The target is a SufE family protein from Caldithrix.

Target sequence: MKSIEEIMREIAAGMAFLEPMQRIEYLIDLSKKAKGLPNELRTDENKVYGCASETWLAVQEEDDRMTIATDSEAAIVKGLLQLLEQCFNGHSKEEIVSVDGQRVLDTVGLGGSLSNRRMNGFASAIEKVQRQLRERIELEKKQLH

Starting minibinder sequence: MSEEEKRKKIFKALRELIKKLKKAIKKNPEKYKELEELMEELDKYVVSEYISPEAKDEIFDKLEDFLEKYGGDNKEAKKLILQILEPLRKL

All structures described here, and every reported gain, loss or lack of change, are computational estimates rather than measurements.

The first variant, D61E+L85K, is expected to reduce affinity relative to the starting design. It lengthens an acidic side chain on the binder's helix 3 and puts a charge in place of a leucine on helix 4. Neither design can be placed reliably on the target, so contacts cannot explain the difference. The starting sequence is kept.

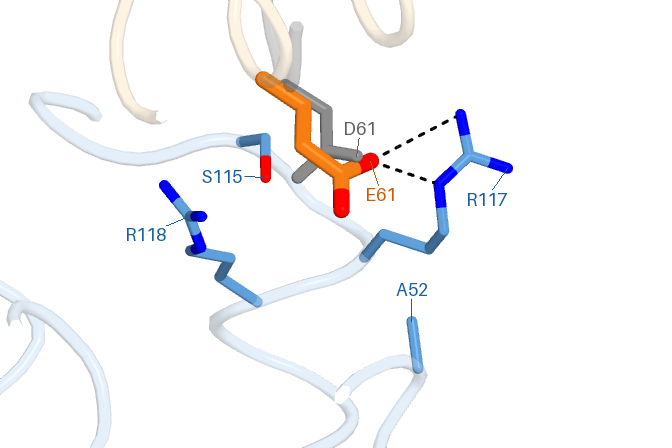
D61E near target A52, S115, R117 and R118, with the old side chain in gray, the new one in orange and target residues in blue. The close-ups each come from a single predicted structure, whose polar contacts are dashed; only those that persist from model to model count as bonds in the text.

With E68D+K78M, the modelled interface improves, and the binder takes up a well-defined position. On helix 3, D68 lies against target A74 and I76, hydrogen bonds to the backbone of A75 and I76, and forms a salt bridge with R118. On helix 4, M78 rests on target I28. The shorter acid plausibly fits the backbone site, while methionine suits a nonpolar neighbour better than lysine does. This pair of mutations cannot be separated here, and both are carried forward.

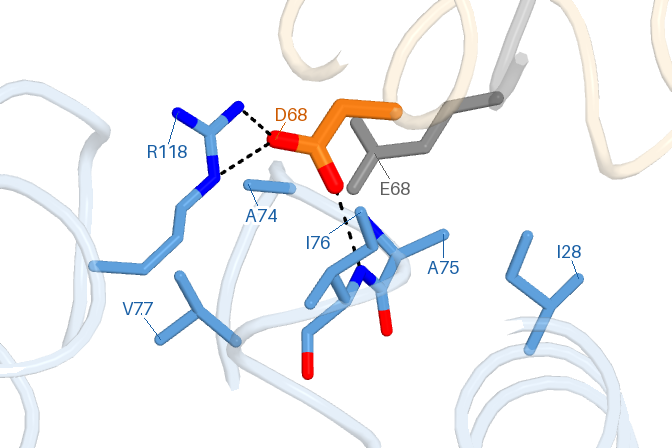
E68D with target A74, A75, I76 and R118.

E64L, on helix 3, is predicted to enhance affinity. The glutamate hydrogen bonded to target S115 and paired with the charge of R118. Leucine gives up those interactions but still sits against both residues and keeps the backbone hydrogen bond to R118. On helix 4, binder L85 and E86 replace L82 against target M21, and R89 leaves target S113. A nonpolar side chain may be easier to bury here than a charged one. This becomes the best design so far.

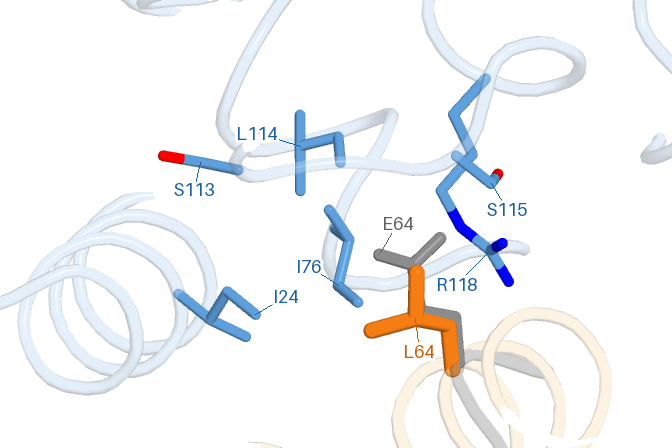
E64L among target I76, L114, S115 and R118.

The modelled interface deteriorates with D65E+R89I. Binder D65 formed salt bridges with target R117 and R118, whereas the longer glutamate only grazes them. On helix 4, I89 largely loses the contact that arginine made with target P20. Although unchanged, binder D61 also loses its bonds to S115, R117 and R118. Keeping the negative charge at 65 may not be enough if its reach changes, though R89I could contribute. Neither mutation is kept.

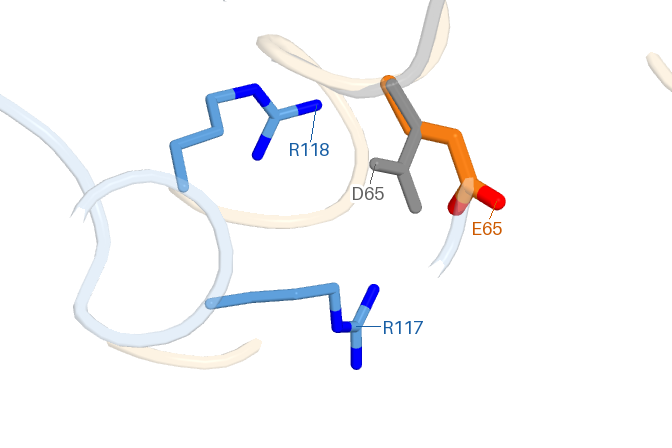
D65E beside target R117 and R118.

L67F lowers the predicted affinity and is dropped. Both side chains at this helix 3 position touch target I28, so the ring finds no new partner. Meanwhile, the neighbouring binder residue D68 loses its backbone-to-backbone hydrogen bond with target A75 and its packing against I76. The bulkier phenylalanine probably nudges the helix away from that site.

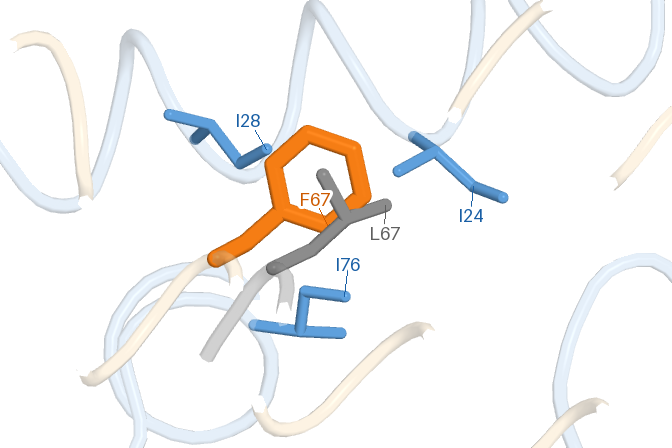
L67F with target I24, I28 and I76.

L82I leaves the modelled interface about as good as before. Leucine at this helix 4 position meets target I24 and E25, while isoleucine meets M21 and E25. Trading one nonpolar partner for another appears to be an even exchange, suggesting some tolerance for side chain shape. The best design so far retains L82.

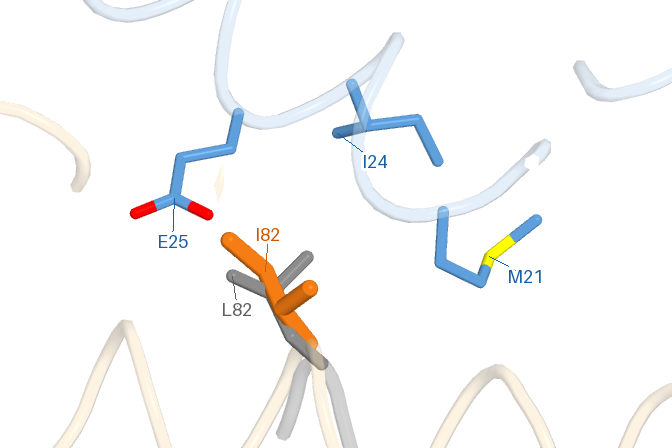
L82I next to target M21, I24 and E25.

D68R is expected to reduce affinity sharply. The binder no longer has a reliable placement on the target. Aspartate accepted hydrogen bonds from the backbone of target A75 and I76 and paired with R118. An arginine side chain cannot accept those bonds, needs much more room and brings a positive charge toward R118, any of which could explain the loss. This single mutation marks position 68 as critical, and D68 stays.

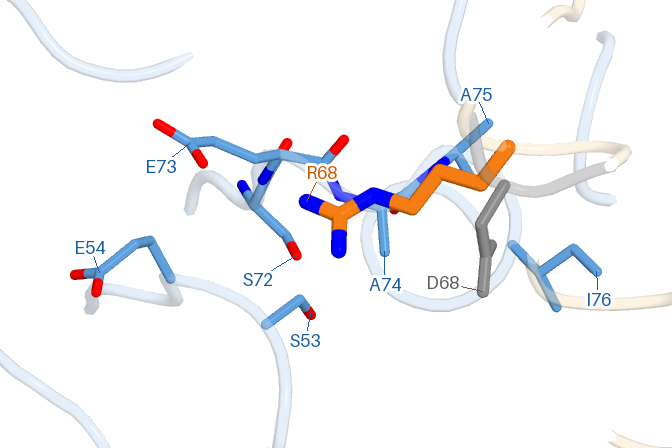
D68R, laid onto the earlier design's pose, near target E73, A74, A75 and I76.

With L64N+E86M, the modelled interface deteriorates severely, and the binding position becomes uncertain. L64 had rested against target S115 and R118, and asparagine offers less nonpolar surface there. E86, on helix 4, had touched target M21 while lying near the like charge of target E19. Removing that repulsion seems favorable on chemical grounds, which casts suspicion on L64N, but neither mutation is tested alone. Both are discarded.

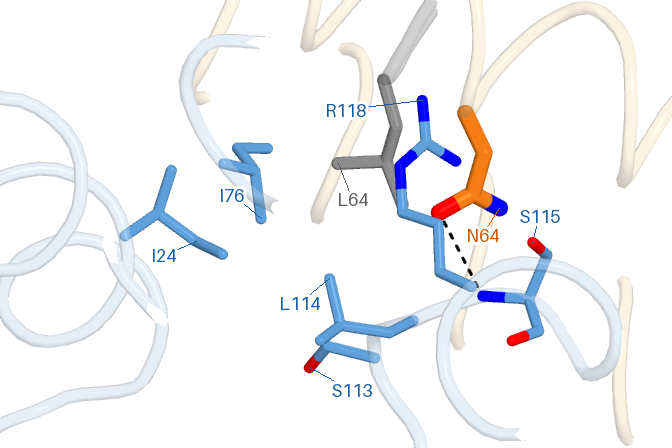
L64N among target I76, L114, S115 and R118.

A large drop in predicted affinity follows D65Y+L82Y, with no dependable model of the complex. Tyrosine at 65 cannot replace the salt bridges to target R117 and R118. At 82, it introduces a large ring where leucine fitted against target I24 and E25. Lost charge pairing, crowding or both may be responsible, and the variant is set aside.

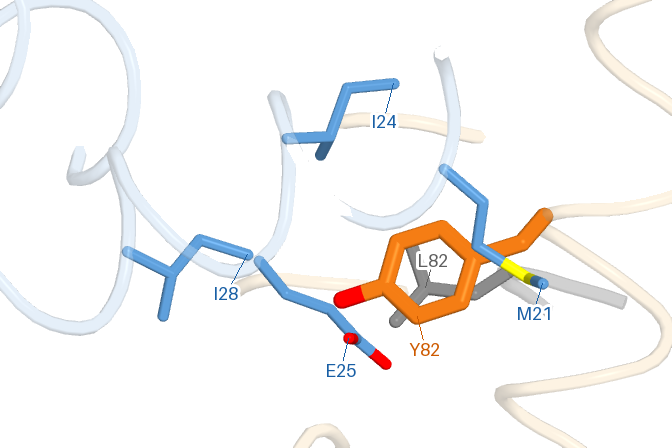
L82Y with target M21, I24, E25 and I28.

D65E+D68E makes the modelled interface much worse. Each mutation keeps the charge and adds only a methylene group, yet the binder loses its defined placement. D65 had paired with target R117 and R118, and D68 with R118 and the backbone of A75 and I76. The earlier variant carrying D65E still docked, whereas the starting design, which has E68, did not. This suggests that position 68 needs the short reach of aspartate. Both aspartates remain.

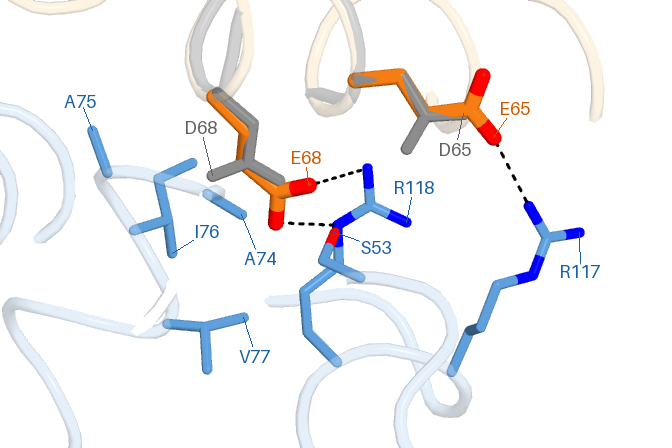
D65E+D68E with target A74, A75, I76, R117 and R118.

For D65Q+L82R, affinity is expected to fall steeply, and no clear docking arrangement emerges. Glutamine can hydrogen bond but lacks the charge that D65 offered target R117 and R118. Arginine at 82 might in principle pair with target E25, but it replaces a leucine that also covered the nonpolar I24. Either change could be costly, and neither is adopted.

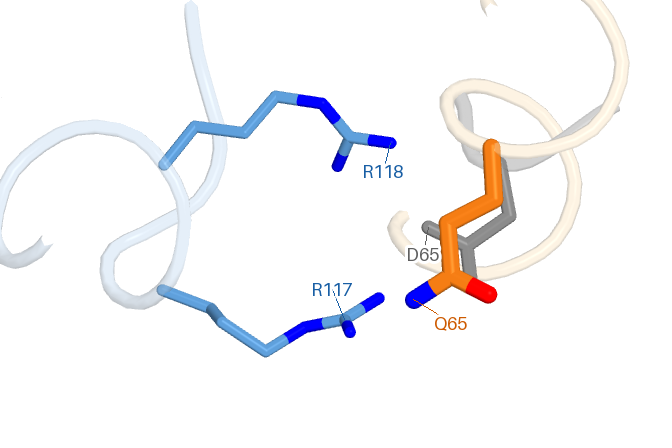
D65Q, laid onto the earlier design's pose, beside target R117 and R118.

The modelled interface deteriorates greatly with D61Q+L64E, leaving the binder without a settled position. D61 had hydrogen bonded to target S115 and formed salt bridges with R117 and R118, while L64 lay against S115 and R118. Restoring E64 undoes an earlier gain, but the E68D+K78M design docked with that same glutamate. The present variant differs from it only by D61Q, which points to the aspartate at 61 as important for holding the arginine pair. D61 and L64 are retained.

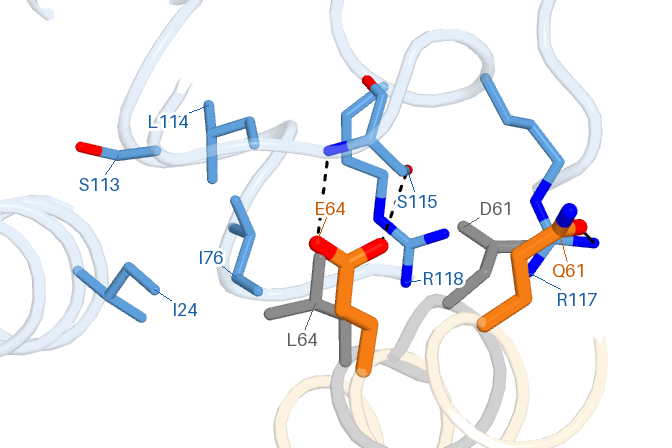
D61Q+L64E with target L114, S115, R117 and R118.

L64M+L67M is predicted to reduce affinity. M64 keeps the leucine's contacts with target S115 and R118 and also reaches I24, I76 and L114. M67 adds target I24 to the existing contact with I28, and binder L82 picks up M21. These broader contacts do not account for the result, although ordering flexible methionine side chains may carry a cost. The leucines stay.

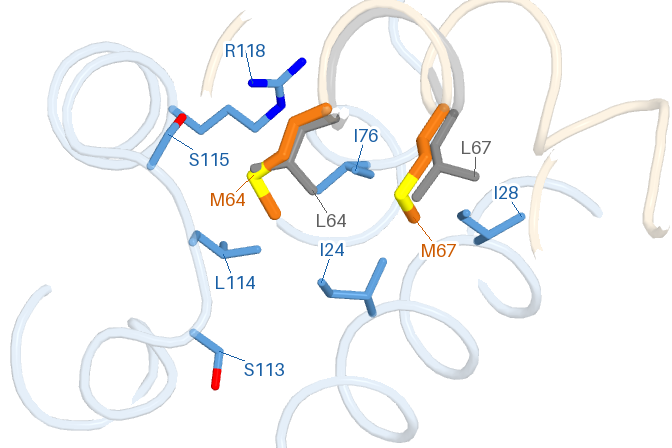
L64M+L67M with target I24, I28, I76, L114 and R118.

D68L+R89F causes a major deterioration of the modelled interface, and the binder cannot be positioned with any certainty. Leucine is close to aspartate in shape, but its side chain can neither hydrogen bond to the backbone of target A75 and I76 nor pair with R118. Phenylalanine replaces the arginine that touched target P20. Given the effect of D68R alone, position 68 is the likelier cause. The variant is not carried forward.

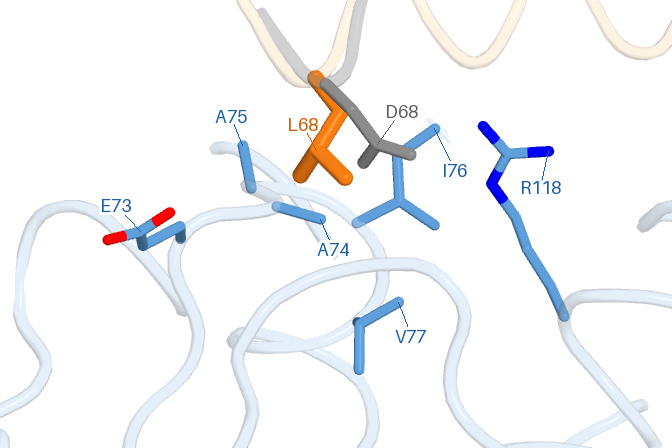
D68L, laid onto the earlier design's pose, near target A74, A75, I76 and R118.

Predicted affinity is far lower with D65K+L67E, which also lacks a trustworthy binding position. Lysine puts a positive charge where D65 paired with target R117 and R118, and glutamate puts a negative one where L67 covered target I28. Repulsion at the first site and burial of a charge at the second are both plausible causes. Both mutations are dropped.

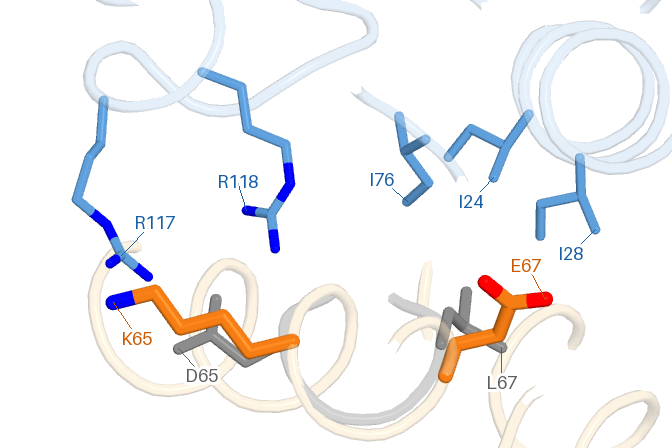
D65K+L67E, laid onto the earlier design's pose, with target I28, I76, R117 and R118.

D68F+R89Y is expected to weaken binding greatly. The complex again has no well-defined arrangement. Phenylalanine removes the carboxylate that engaged target A75, I76 and R118 and needs considerably more space, while tyrosine changes the contact with target P20. The role of R89Y is unresolved, but the result fits the other substitutions for D68. The best design so far is unchanged.

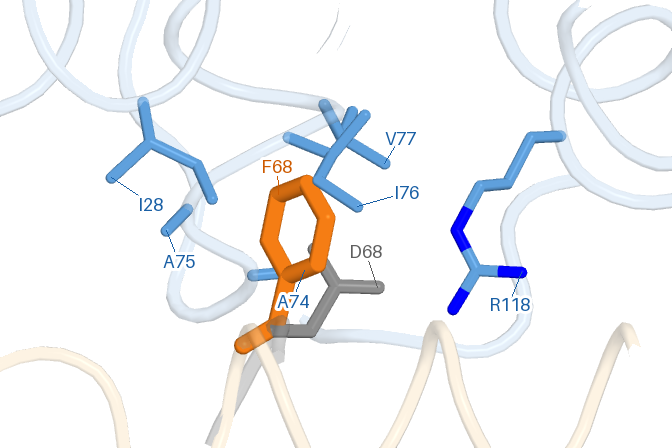
D68F, laid onto the earlier design's pose, near target A74, A75, I76 and R118.

With L17I+G72P, the modelled interface improves. Position 17, on helix 1, has no consistent contact with the target before or after. On helix 3, G72 only brushed target K32, whereas the proline ring nestles against I28, K32 and A75. Binder M78 also gains contact with target E25, and L82 with M21. Proline probably helps by filling space that glycine left empty and by stiffening the backbone, though an indirect effect of L17I cannot be excluded. Both mutations enter the best design so far.

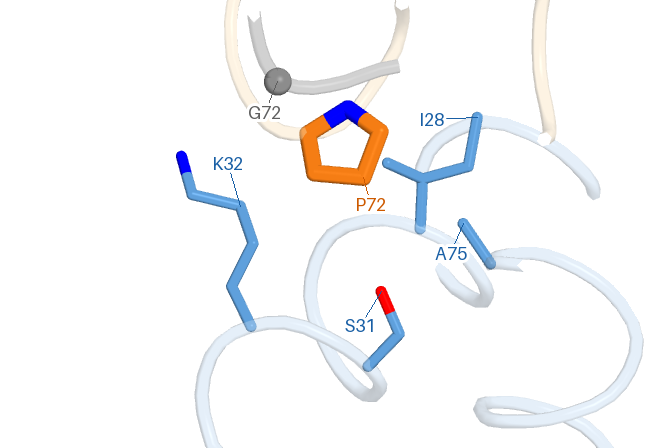
G72P with target I28, S31, K32 and A75.

F60M+L82A reduces the expected affinity. On helix 3, F60 lay against target S113, while methionine only skims the loop from G112 to S115. Alanine at 82 keeps target M21 but no longer reaches I24. Binder D57 gains contacts with target S115 and N116, but L67 loses I28, P72 loses K32, and D68 loses its backbone-to-backbone bond with A75. The reduced bulk may let the binder shift out of its fit. F60 and L82 are kept.

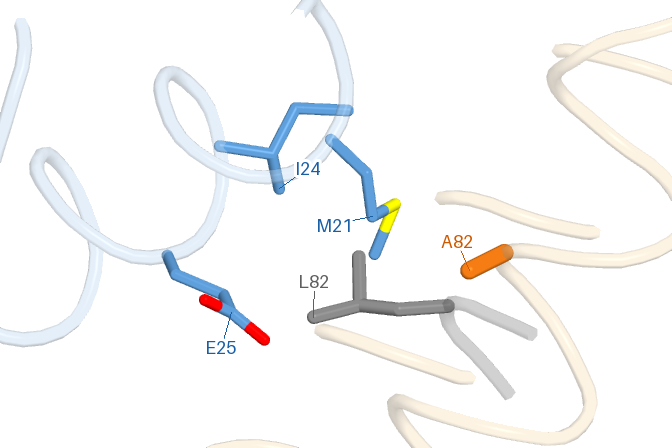
L82A beside target M21, I24 and E25.

F60Y+R89H is predicted to enhance affinity. Tyrosine preserves the ring's contact with target S113 and adds a hydrogen bond to that residue's backbone. H89 gives up the arginine's contact with target P20 and comes only lightly against G112. The new hydrogen bond is the more evident explanation, although the mutations are not tested separately. Both are carried forward.

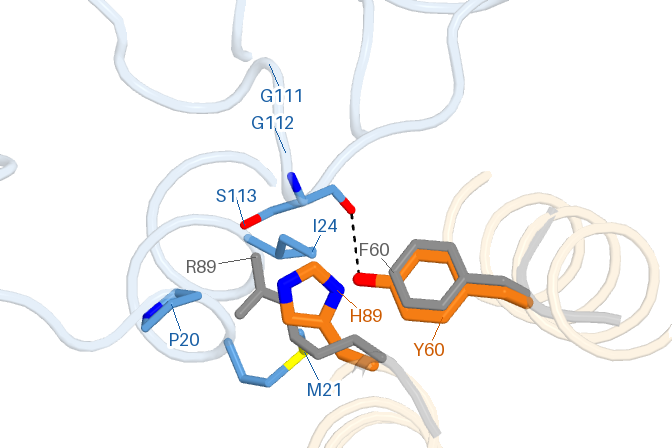
F60Y+R89H with target P20, M21, G112 and S113.

The best design overall carries L17I+F60Y+E64L+E68D+G72P+K78M+R89H. Its modelled interface is well defined and far better than that of the starting design.

Final sequence: MSEEEKRKKIFKALREIIKKLKKAIKKNPEKYKELEELMEELDKYVVSEYISPEAKDEIYDKLLDFLDKYGPDNKEAMKLILQILEPLHKL

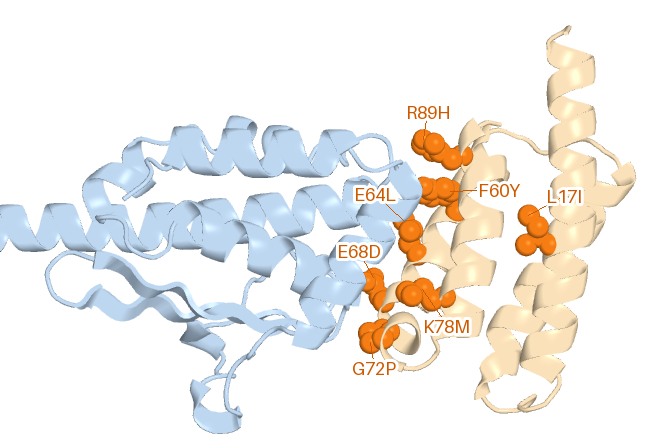
The whole final complex, with the target in pale blue, the binder in pale orange and side chains that differ from the start as orange spheres.

Against this target, the predictions favor short acidic side chains along binder helix 3. D68 joins the backbone of target A75 and I76 to R118, and every replacement tried does far worse. D61 and D65 pair with target R117 and R118, with D61 also bonding to S115. Variants that lengthen or neutralize these aspartates, or reverse the charge at 65 or 68, all fare worse, though most carry another mutation too.

Around these acids, the models favor closely fitting nonpolar residues: L64 against target I76, L114 and R118, L67 against I28, and P72 against I28, K32 and A75. Position 60 appears to suit an aromatic ring that can also hydrogen bond to the backbone of target S113. On helix 4, M78, L82, L85 and E86 together cover target M21, I24, E25 and I28, while binder K79 pairs with E25. Position 82 accepts leucine or isoleucine about equally.

The predictions argue against a bulky ring at 67 and, less directly, against polar or charged residues at 64 and 67, methionines at both, and very small, aromatic or charged residues at 82. Touching more of the target does not by itself improve the modelled interface.